# A nanobody against a bacterial YybH family protein

The surface this nanobody covers on its target, a bacterial YybH family protein, combines an alanine-rich helix, a neighbouring loop and a stretch of strands. Every structure and every effect on binding described here is a computer prediction, not a measurement.

Target sequence: MTEVFQRGDVDAVLSHYTEDAAVAFEPGKPVSGAAALRAGFEAFAAVTPVFHYDRGHDVMISGDVAVHIAPWTMTGTAPGGTAITEQGLSVATLRRQPDTTWKIAVDNPYGDHLLTAME

Starting nanobody: QVQLQESGGGLVQAGGSLRLSCAASGRTFSLKAVAWFRQTPGKEREFVAAIRLDIPMTLYADSVKGRLTISRGNAKNTVSLQMNVLKPDDTAVYYCAAADTVNINALGYWGQGTQVTVSS

This is the structural model for those sequences.
């Protein structure tokens, strides 16, 4: 994911997602459809993000469904050199495809947002 | 083709609040993003916040997170910047900018700016 973002290849990023995938670029507000996902990934690519997953991850698999959970941090740069940092808990649901590869069906980078919104 | 006009600036005491508004007119249907920048004399314009018009997505500079909120305004073709817990360091001319592309590095439309002054 990070390597593909750094190359700015949104088509390669989209190839990791199911056709009907939903992505929450904003906490609690998922979008779906190729145009919406492309818009979100292109906006992310514009700040040249670097993601870190220093705290590890959990992967749980049952049949054709998997859940991937990982805390993350991100650093990026807005126009004029302004620092952008973000963090969250990625909770992603993956679906096994007919060709046996795994693709992301639901991508929620803000899996802890209801806990942080209570603060 | 697109004209942007800021409003809502003024003088406020530290700890106070202001709400800036950016009104767009002209060929606004092509707009994909709106951003706020600010500038103090002798410095380059600094990114503050951006909002996408085509998907729910916002972006904030670290210096303003938790204090400033960008949102779609109540009026048609407006974007707001709610500014809370203002500090003297927030004193600047605030500019609204817009793009008809997804890339916030390619902002093609700019307003004239509105002064925000925060007294201690």

Residues are numbered sequentially along each chain, not by an antibody scheme. At the start, the binder's CDR2 lies against the target's loop (F25 to V31) and helix (A36 to F44), while CDR3 reaches target E42, A46 and P79. Framework residues F37, F47, D62 and K65 meet the target's strands between A78 and E86. All substitutions are in the binder, and each round is built on and compared with the current lead, the best design so far.

## The helix face and target P79

Round 1 pairs M57I with I104Q, for a large predicted loss. Binder M57 lies against target F25, A43 and F44, and binder I104 against target P79, but the variant cannot be placed reliably. Isoleucine is shorter and more rigid than methionine, and glutamine brings an amide to a nonpolar contact, so either could be responsible.

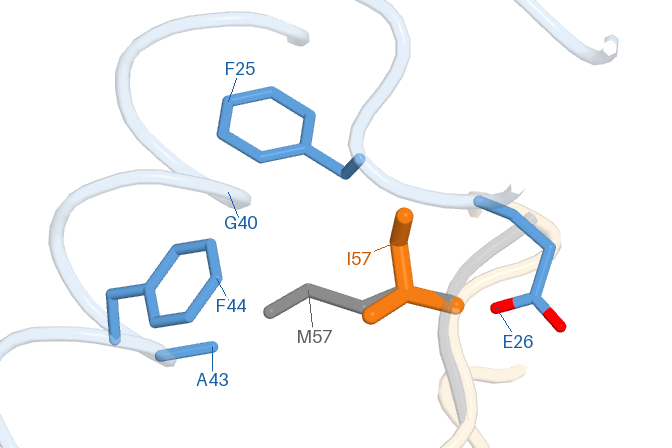
M57I laid onto the earlier pose near target F25, A43 and F44, with the old side chain gray, the new one orange and target residues blue. These views use one predicted model apiece and draw its polar contacts as dashes; only those that persist from model to model count as bonds in the text.

N103D, in round 2, is expected to leave affinity about unchanged. Both asparagine and the similarly sized aspartate only graze target A46, which may be why the added charge matters little. The current lead keeps N103.

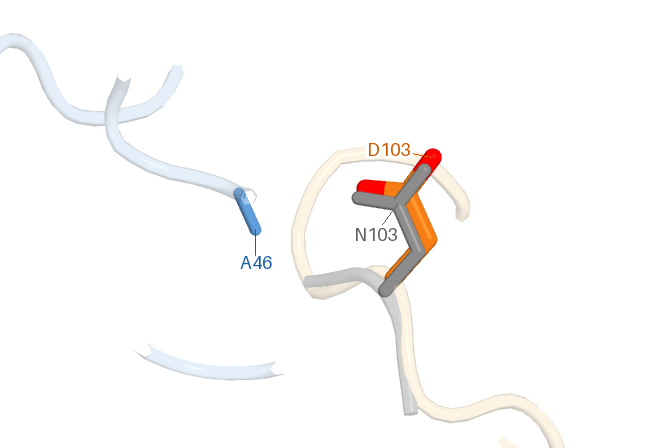
N103D beside target A46.

In round 3, N105V is expected to reduce affinity sharply. Binder N105 hydrogen-bonds to the backbone of target A46, and with valine no dependable binding mode emerges. Valine's side chain cannot make that bond, a plausible cause.

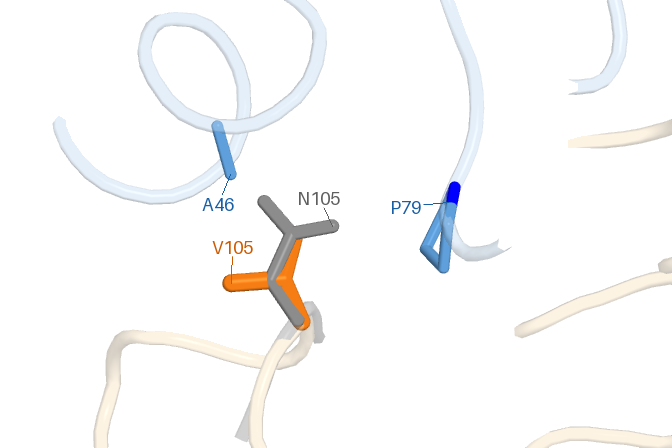
N105V with target A46 and P79.

Round 4 makes I104W and gives a predicted gain. Isoleucine's contact with target P79 gives way to a hydrogen bond from tryptophan to the backbone of target A43. Elsewhere, binder F47 trades target T82 and I84 for P79, binder I55 reaches target G40, and binder R52 loses its bond to the backbone of target A39. The indole, which offers a donor on a largely nonpolar ring, may suit this helix, though the shifts could also contribute. W104 enters the current lead.

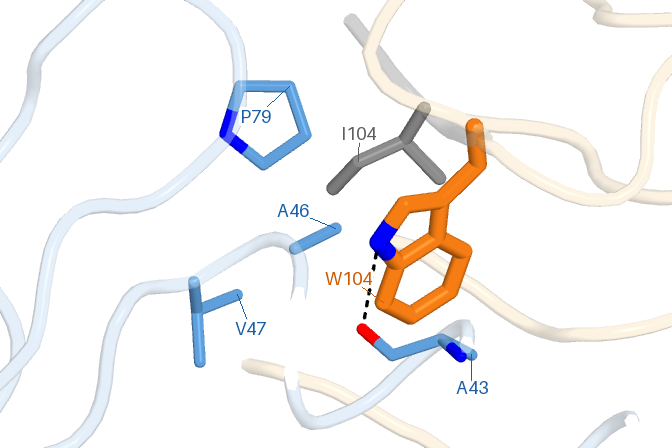
I104W among target A43, A46, V47 and P79.

## CDR2 and CDR3 across the loop, helix and strands

D54L and P56Q come together in round 5, and the predicted loss is large. Binder D54 only brushes target A39, whereas binder P56 rests on target K29 and V31. The variant has no clear pose. Removing proline may loosen CDR2, but an effect of the leucine cannot be excluded.

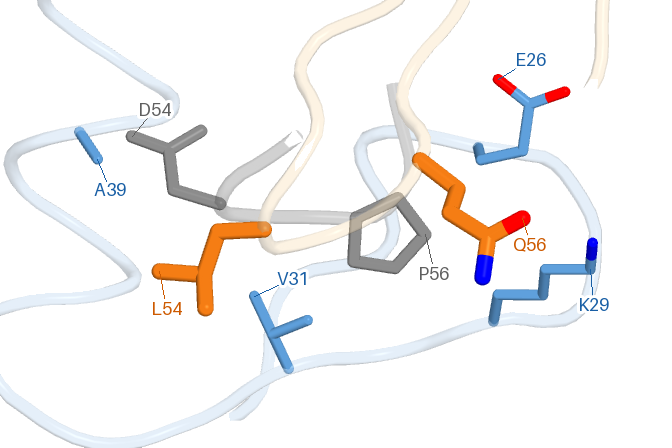
D54L and P56Q laid onto the earlier pose near target K29, V31 and A39.

Round 6 combines M57I with N105D, which is expected to reduce affinity greatly. In the current lead, binder N105 makes only glancing contact with target A46 and P79, while M57 still sits on target F25, A43 and F44. The variant's position is unresolved. M57I is shared with round 1, which casts suspicion on it without isolating it.

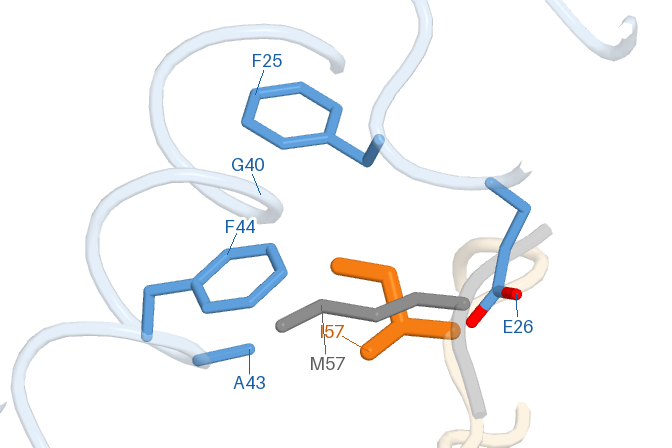
M57I near target F25, A43 and F44.

W104E brings a large predicted loss in round 7. The tryptophan's bond to the backbone of target A43 goes, and no settled pose takes its place. A charged glutamate probably fits poorly among the nonpolar side chains here, and it cannot donate a hydrogen bond to a carbonyl.

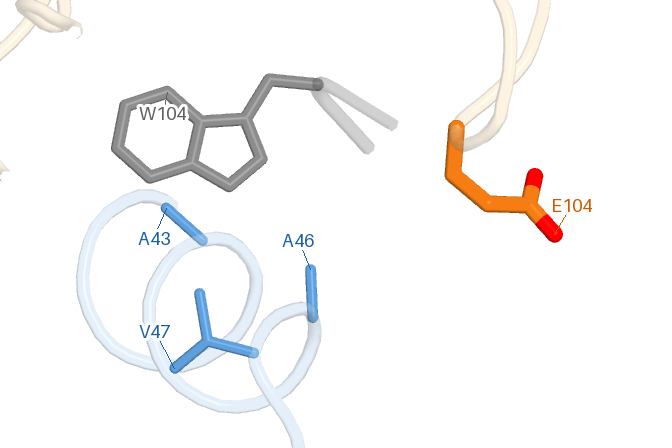
W104E laid onto the earlier pose by target A43, A46 and V47.

Round 8, L59T, is expected to reduce affinity steeply. Binder L59 nestles against target A78 and I84, and the threonine variant does not dock convincingly. A shorter, more polar side chain likely leaves this hydrophobic patch poorly covered.

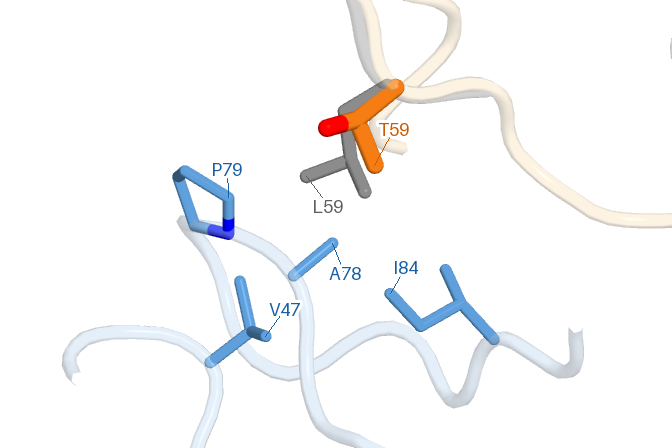
L59T laid onto the earlier pose near target V47, A78 and I84.

For I55Q in round 9, the result is a large predicted loss. Binder I55 covers target F25, A36, A39 and G40, while glutamine yields no trustworthy complex. Such small helix residues leave a shallow nonpolar surface, which presumably offers an amide little in return for shedding its water.

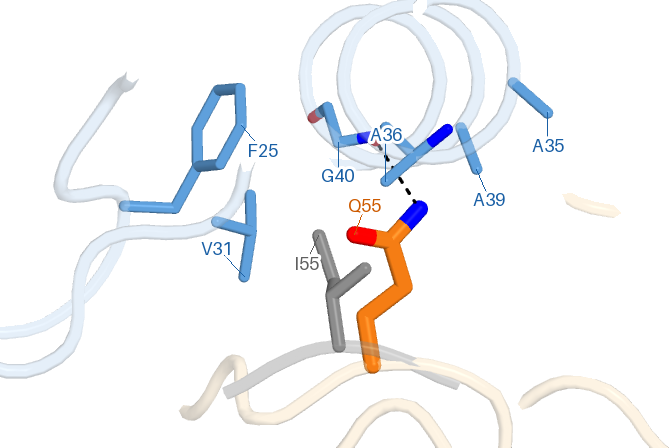
I55Q with target F25, A36, A39 and G40.

Round 10 joins D54G to W104V and is expected to enhance affinity. Position 54 goes from brushing target A39 to making no lasting contact, and V104 gives up the bond to target A43 to lie against P79. Binder R52 now bonds to the backbone of target A43, F47 regains target T82, and M57 reaches target G40. Binder I55 loses G40, and T58 no longer presses against target E26, though it keeps its hydrogen bonds.

Glycine may ease the CDR2 turn, or valine may fit better, but the round cannot separate them. It does suggest that the tryptophan's hydrogen bond is dispensable. Both substitutions pass into the current lead.

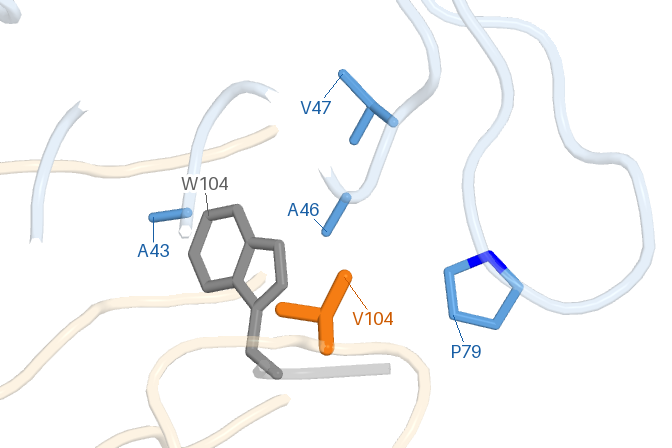
W104V among target A43, A46, V47 and P79.

## Around target A43, A46 and E26

R52K with L59H, in round 11, produces a large predicted loss. Binder R52 lies on target A43 and bonds to its backbone, and binder L59 now touches target V47 and I84. The variant's pose is too uncertain to read. A polar histidine at 59 would echo the trouble with threonine, although lysine also lacks arginine's flat guanidinium group.

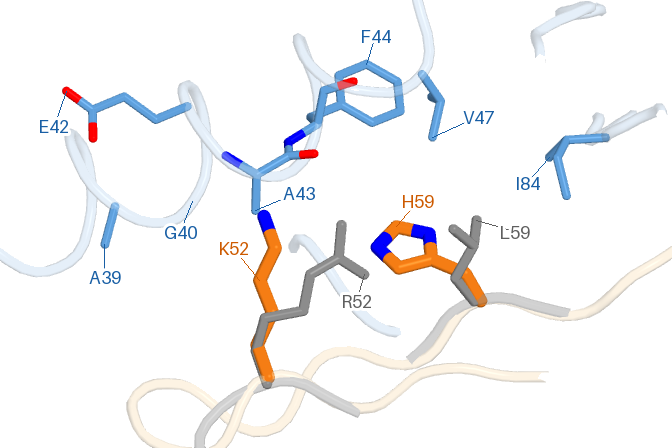
R52K and L59H laid onto the earlier pose near target A43, V47 and I84.

Round 12 introduces P56H and V102M, a pair expected to reduce affinity substantially. Binder P56 contacts target K29 and V31, and binder V102 contacts target E42 and A43. No reliable arrangement appears once both are enlarged. As in round 5, the proline is a suspect but is not changed alone.

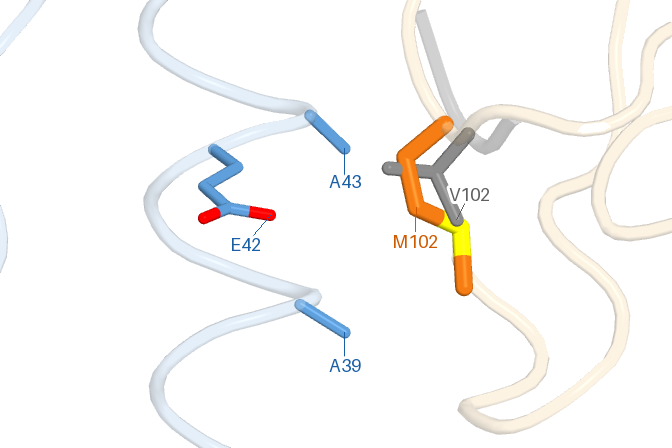
V102M beside target A39, E42 and A43.

A large predicted loss follows N103E in round 13. Binder N103 now sits directly against target A46, and the glutamate variant finds no definite pose. Aspartate was tolerated earlier, so either the extra length or the closer contact in the current lead may make the difference.

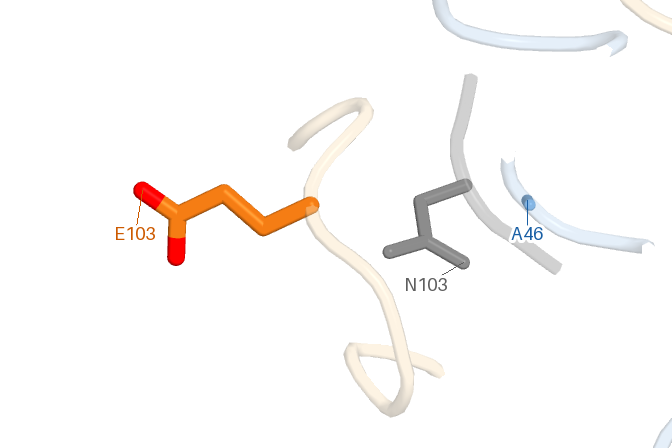
N103E laid onto the earlier pose beside target A46.

Round 14 tests T58D with N105G and is expected to reduce affinity markedly. Binder T58 hydrogen-bonds to target E26 through both backbone and side chain, and binder N105 is again bonded to the backbone of target A46. The variant cannot be positioned with confidence. Aspartate could repel E26, while glycine removes the amide at 105, and either might suffice.

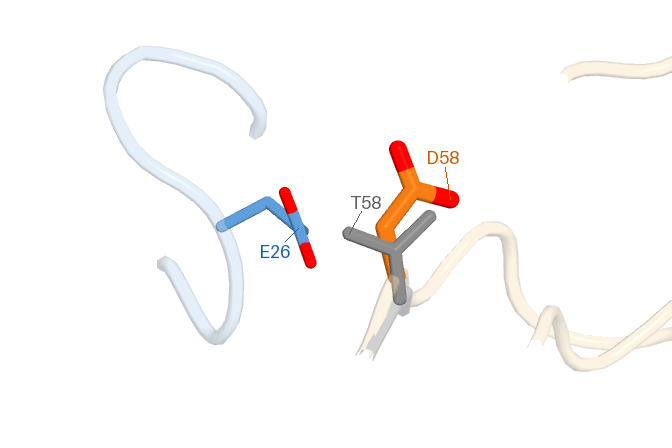
T58D laid onto the earlier pose next to target E26.

With N103R, round 15 shows a large predicted loss. Asparagine's contact with target A46 is replaced by no credible binding mode. Since long side chains of both charges fare poorly here, size seems a likelier explanation than the sign of the charge.

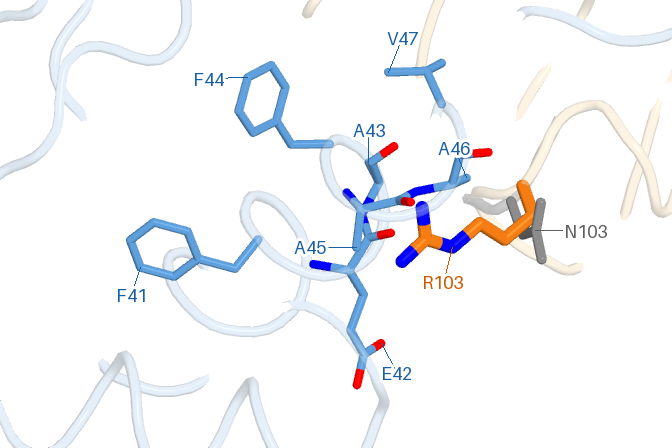
N103R laid onto the earlier pose along the target helix from F41 to V47.

## The helix from target A36 to A46

M57P and V102L, in round 16, are expected to reduce affinity severely. Binder M57 spans target F25, G40, A43 and F44, with binder V102 on target E42 and A43, and the variant's placement is indeterminate. Proline lacks methionine's reach and constrains the backbone, though the larger leucine may contribute.

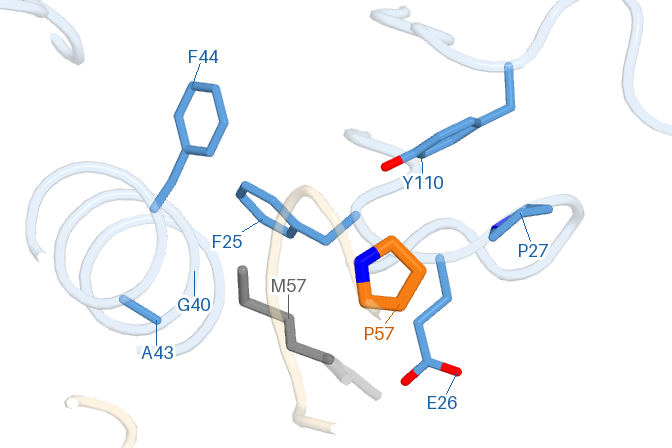
M57P near target F25, G40, A43 and F44.

Round 17 couples I55D to T58S, giving a large predicted loss. Binder I55 rests on target A36 and A39, and binder T58 bonds to target E26, but the variant has no dependable pose. Serine keeps a hydroxyl, so the charge at 55 is the likelier cause, in line with I55Q.

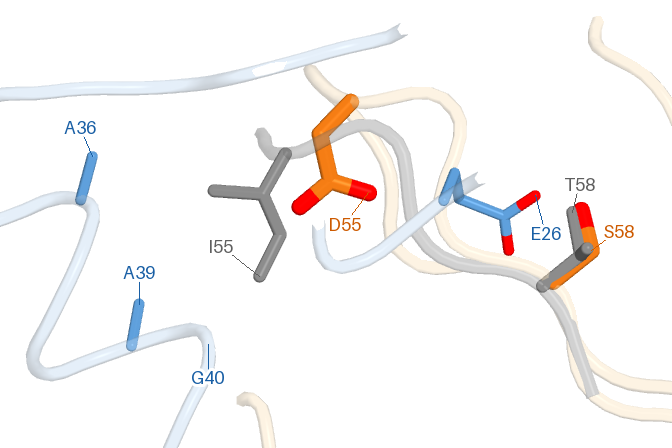
I55D and T58S laid onto the earlier pose near target E26, A36 and A39.

R52W, in round 18, yields a predicted gain. Tryptophan keeps arginine's contact with target A43 but not its bond to the backbone. Binder F47 regains target I84, while M57 loses target G40 and L59 loses target V47. The contacts alone do not explain the gain, although a broad, uncharged ring may suit this nonpolar helix face. The current lead takes on W52.

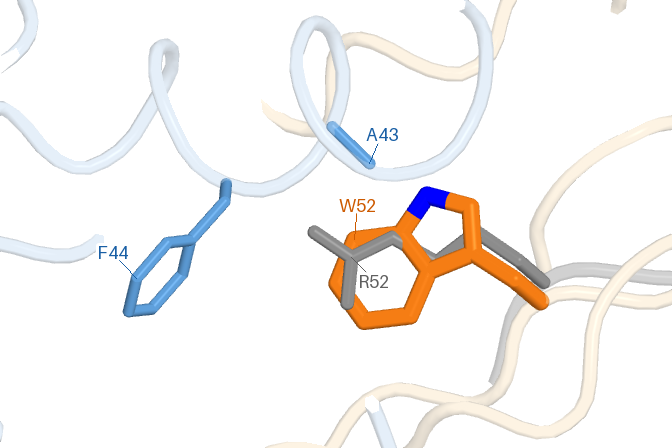
R52W with target A43 and F44.

Round 19 combines V102Y and V104F, and is expected to reduce affinity. Tyrosine adds target A39 to valine's contacts with E42 and A43, and phenylalanine adds target A46 to P79, while binder F47 loses P79. The rings may crowd the interface together, but neither is isolated, and tryptophan was accommodated at 104 earlier. Touching more of the target does not ensure a better prediction.

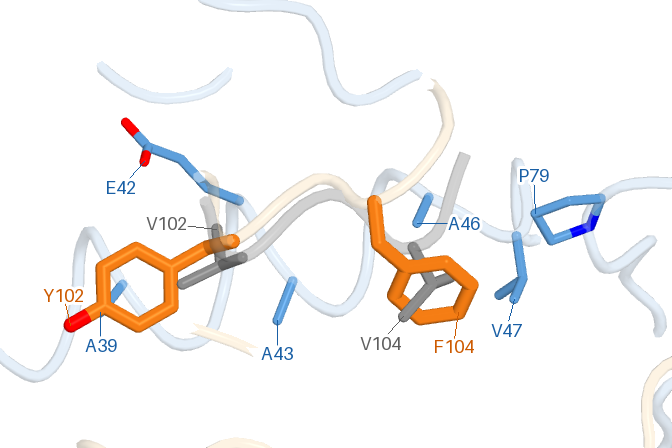
V102Y and V104F among target A39, E42, A43, A46 and P79.

## What the target wants from a binder

The best design is that of round 18, which differs from the start by R52W, D54G and I104V. It shows a large predicted gain over the starting nanobody, and its interface is modelled with confidence.

Final nanobody: QVQLQESGGGLVQAGGSLRLSCAASGRTFSLKAVAWFRQTPGKEREFVAAIWLGIPMTLYADSVKGRLTISRGNAKNTVSLQMNVLKPDDTAVYYCAAADTVNVNALGYWGQGTQVTVSS

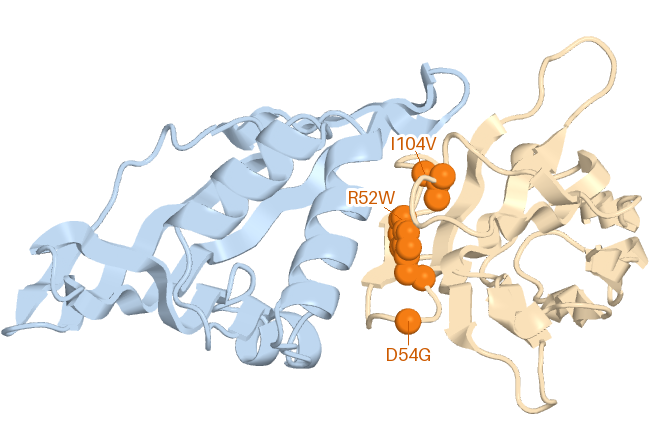
The final complex, with the target pale blue, the binder pale orange and the side chains that differ from the start as orange spheres.

The predictions favor nonpolar cover for the target's helix and the hydrophobic residues around it. Binder W52 lies on target A43, I55 on A36 and A39, L59 on I84, and V104 on P79. Single substitutions support tryptophan at 52 and argue against glutamine at 55, threonine at 59 and glutamate at 104. Binder P56, M57 and V102 also look worth keeping, though they are only ever changed in pairs, and the benefit of G54 is not separated from that of V104.

The favored polar contacts are specific: binder T58 to target E26, and binder N105 to the backbone of target A46. Position 103 appears to need a short side chain, so glutamate and arginine are best avoided there. The framework is never varied, but it completes the modelled interface, with binder F37 and F47 around target P79, D62 hydrogen-bonded to target A83 and T85, and K65 in a salt bridge with target E86.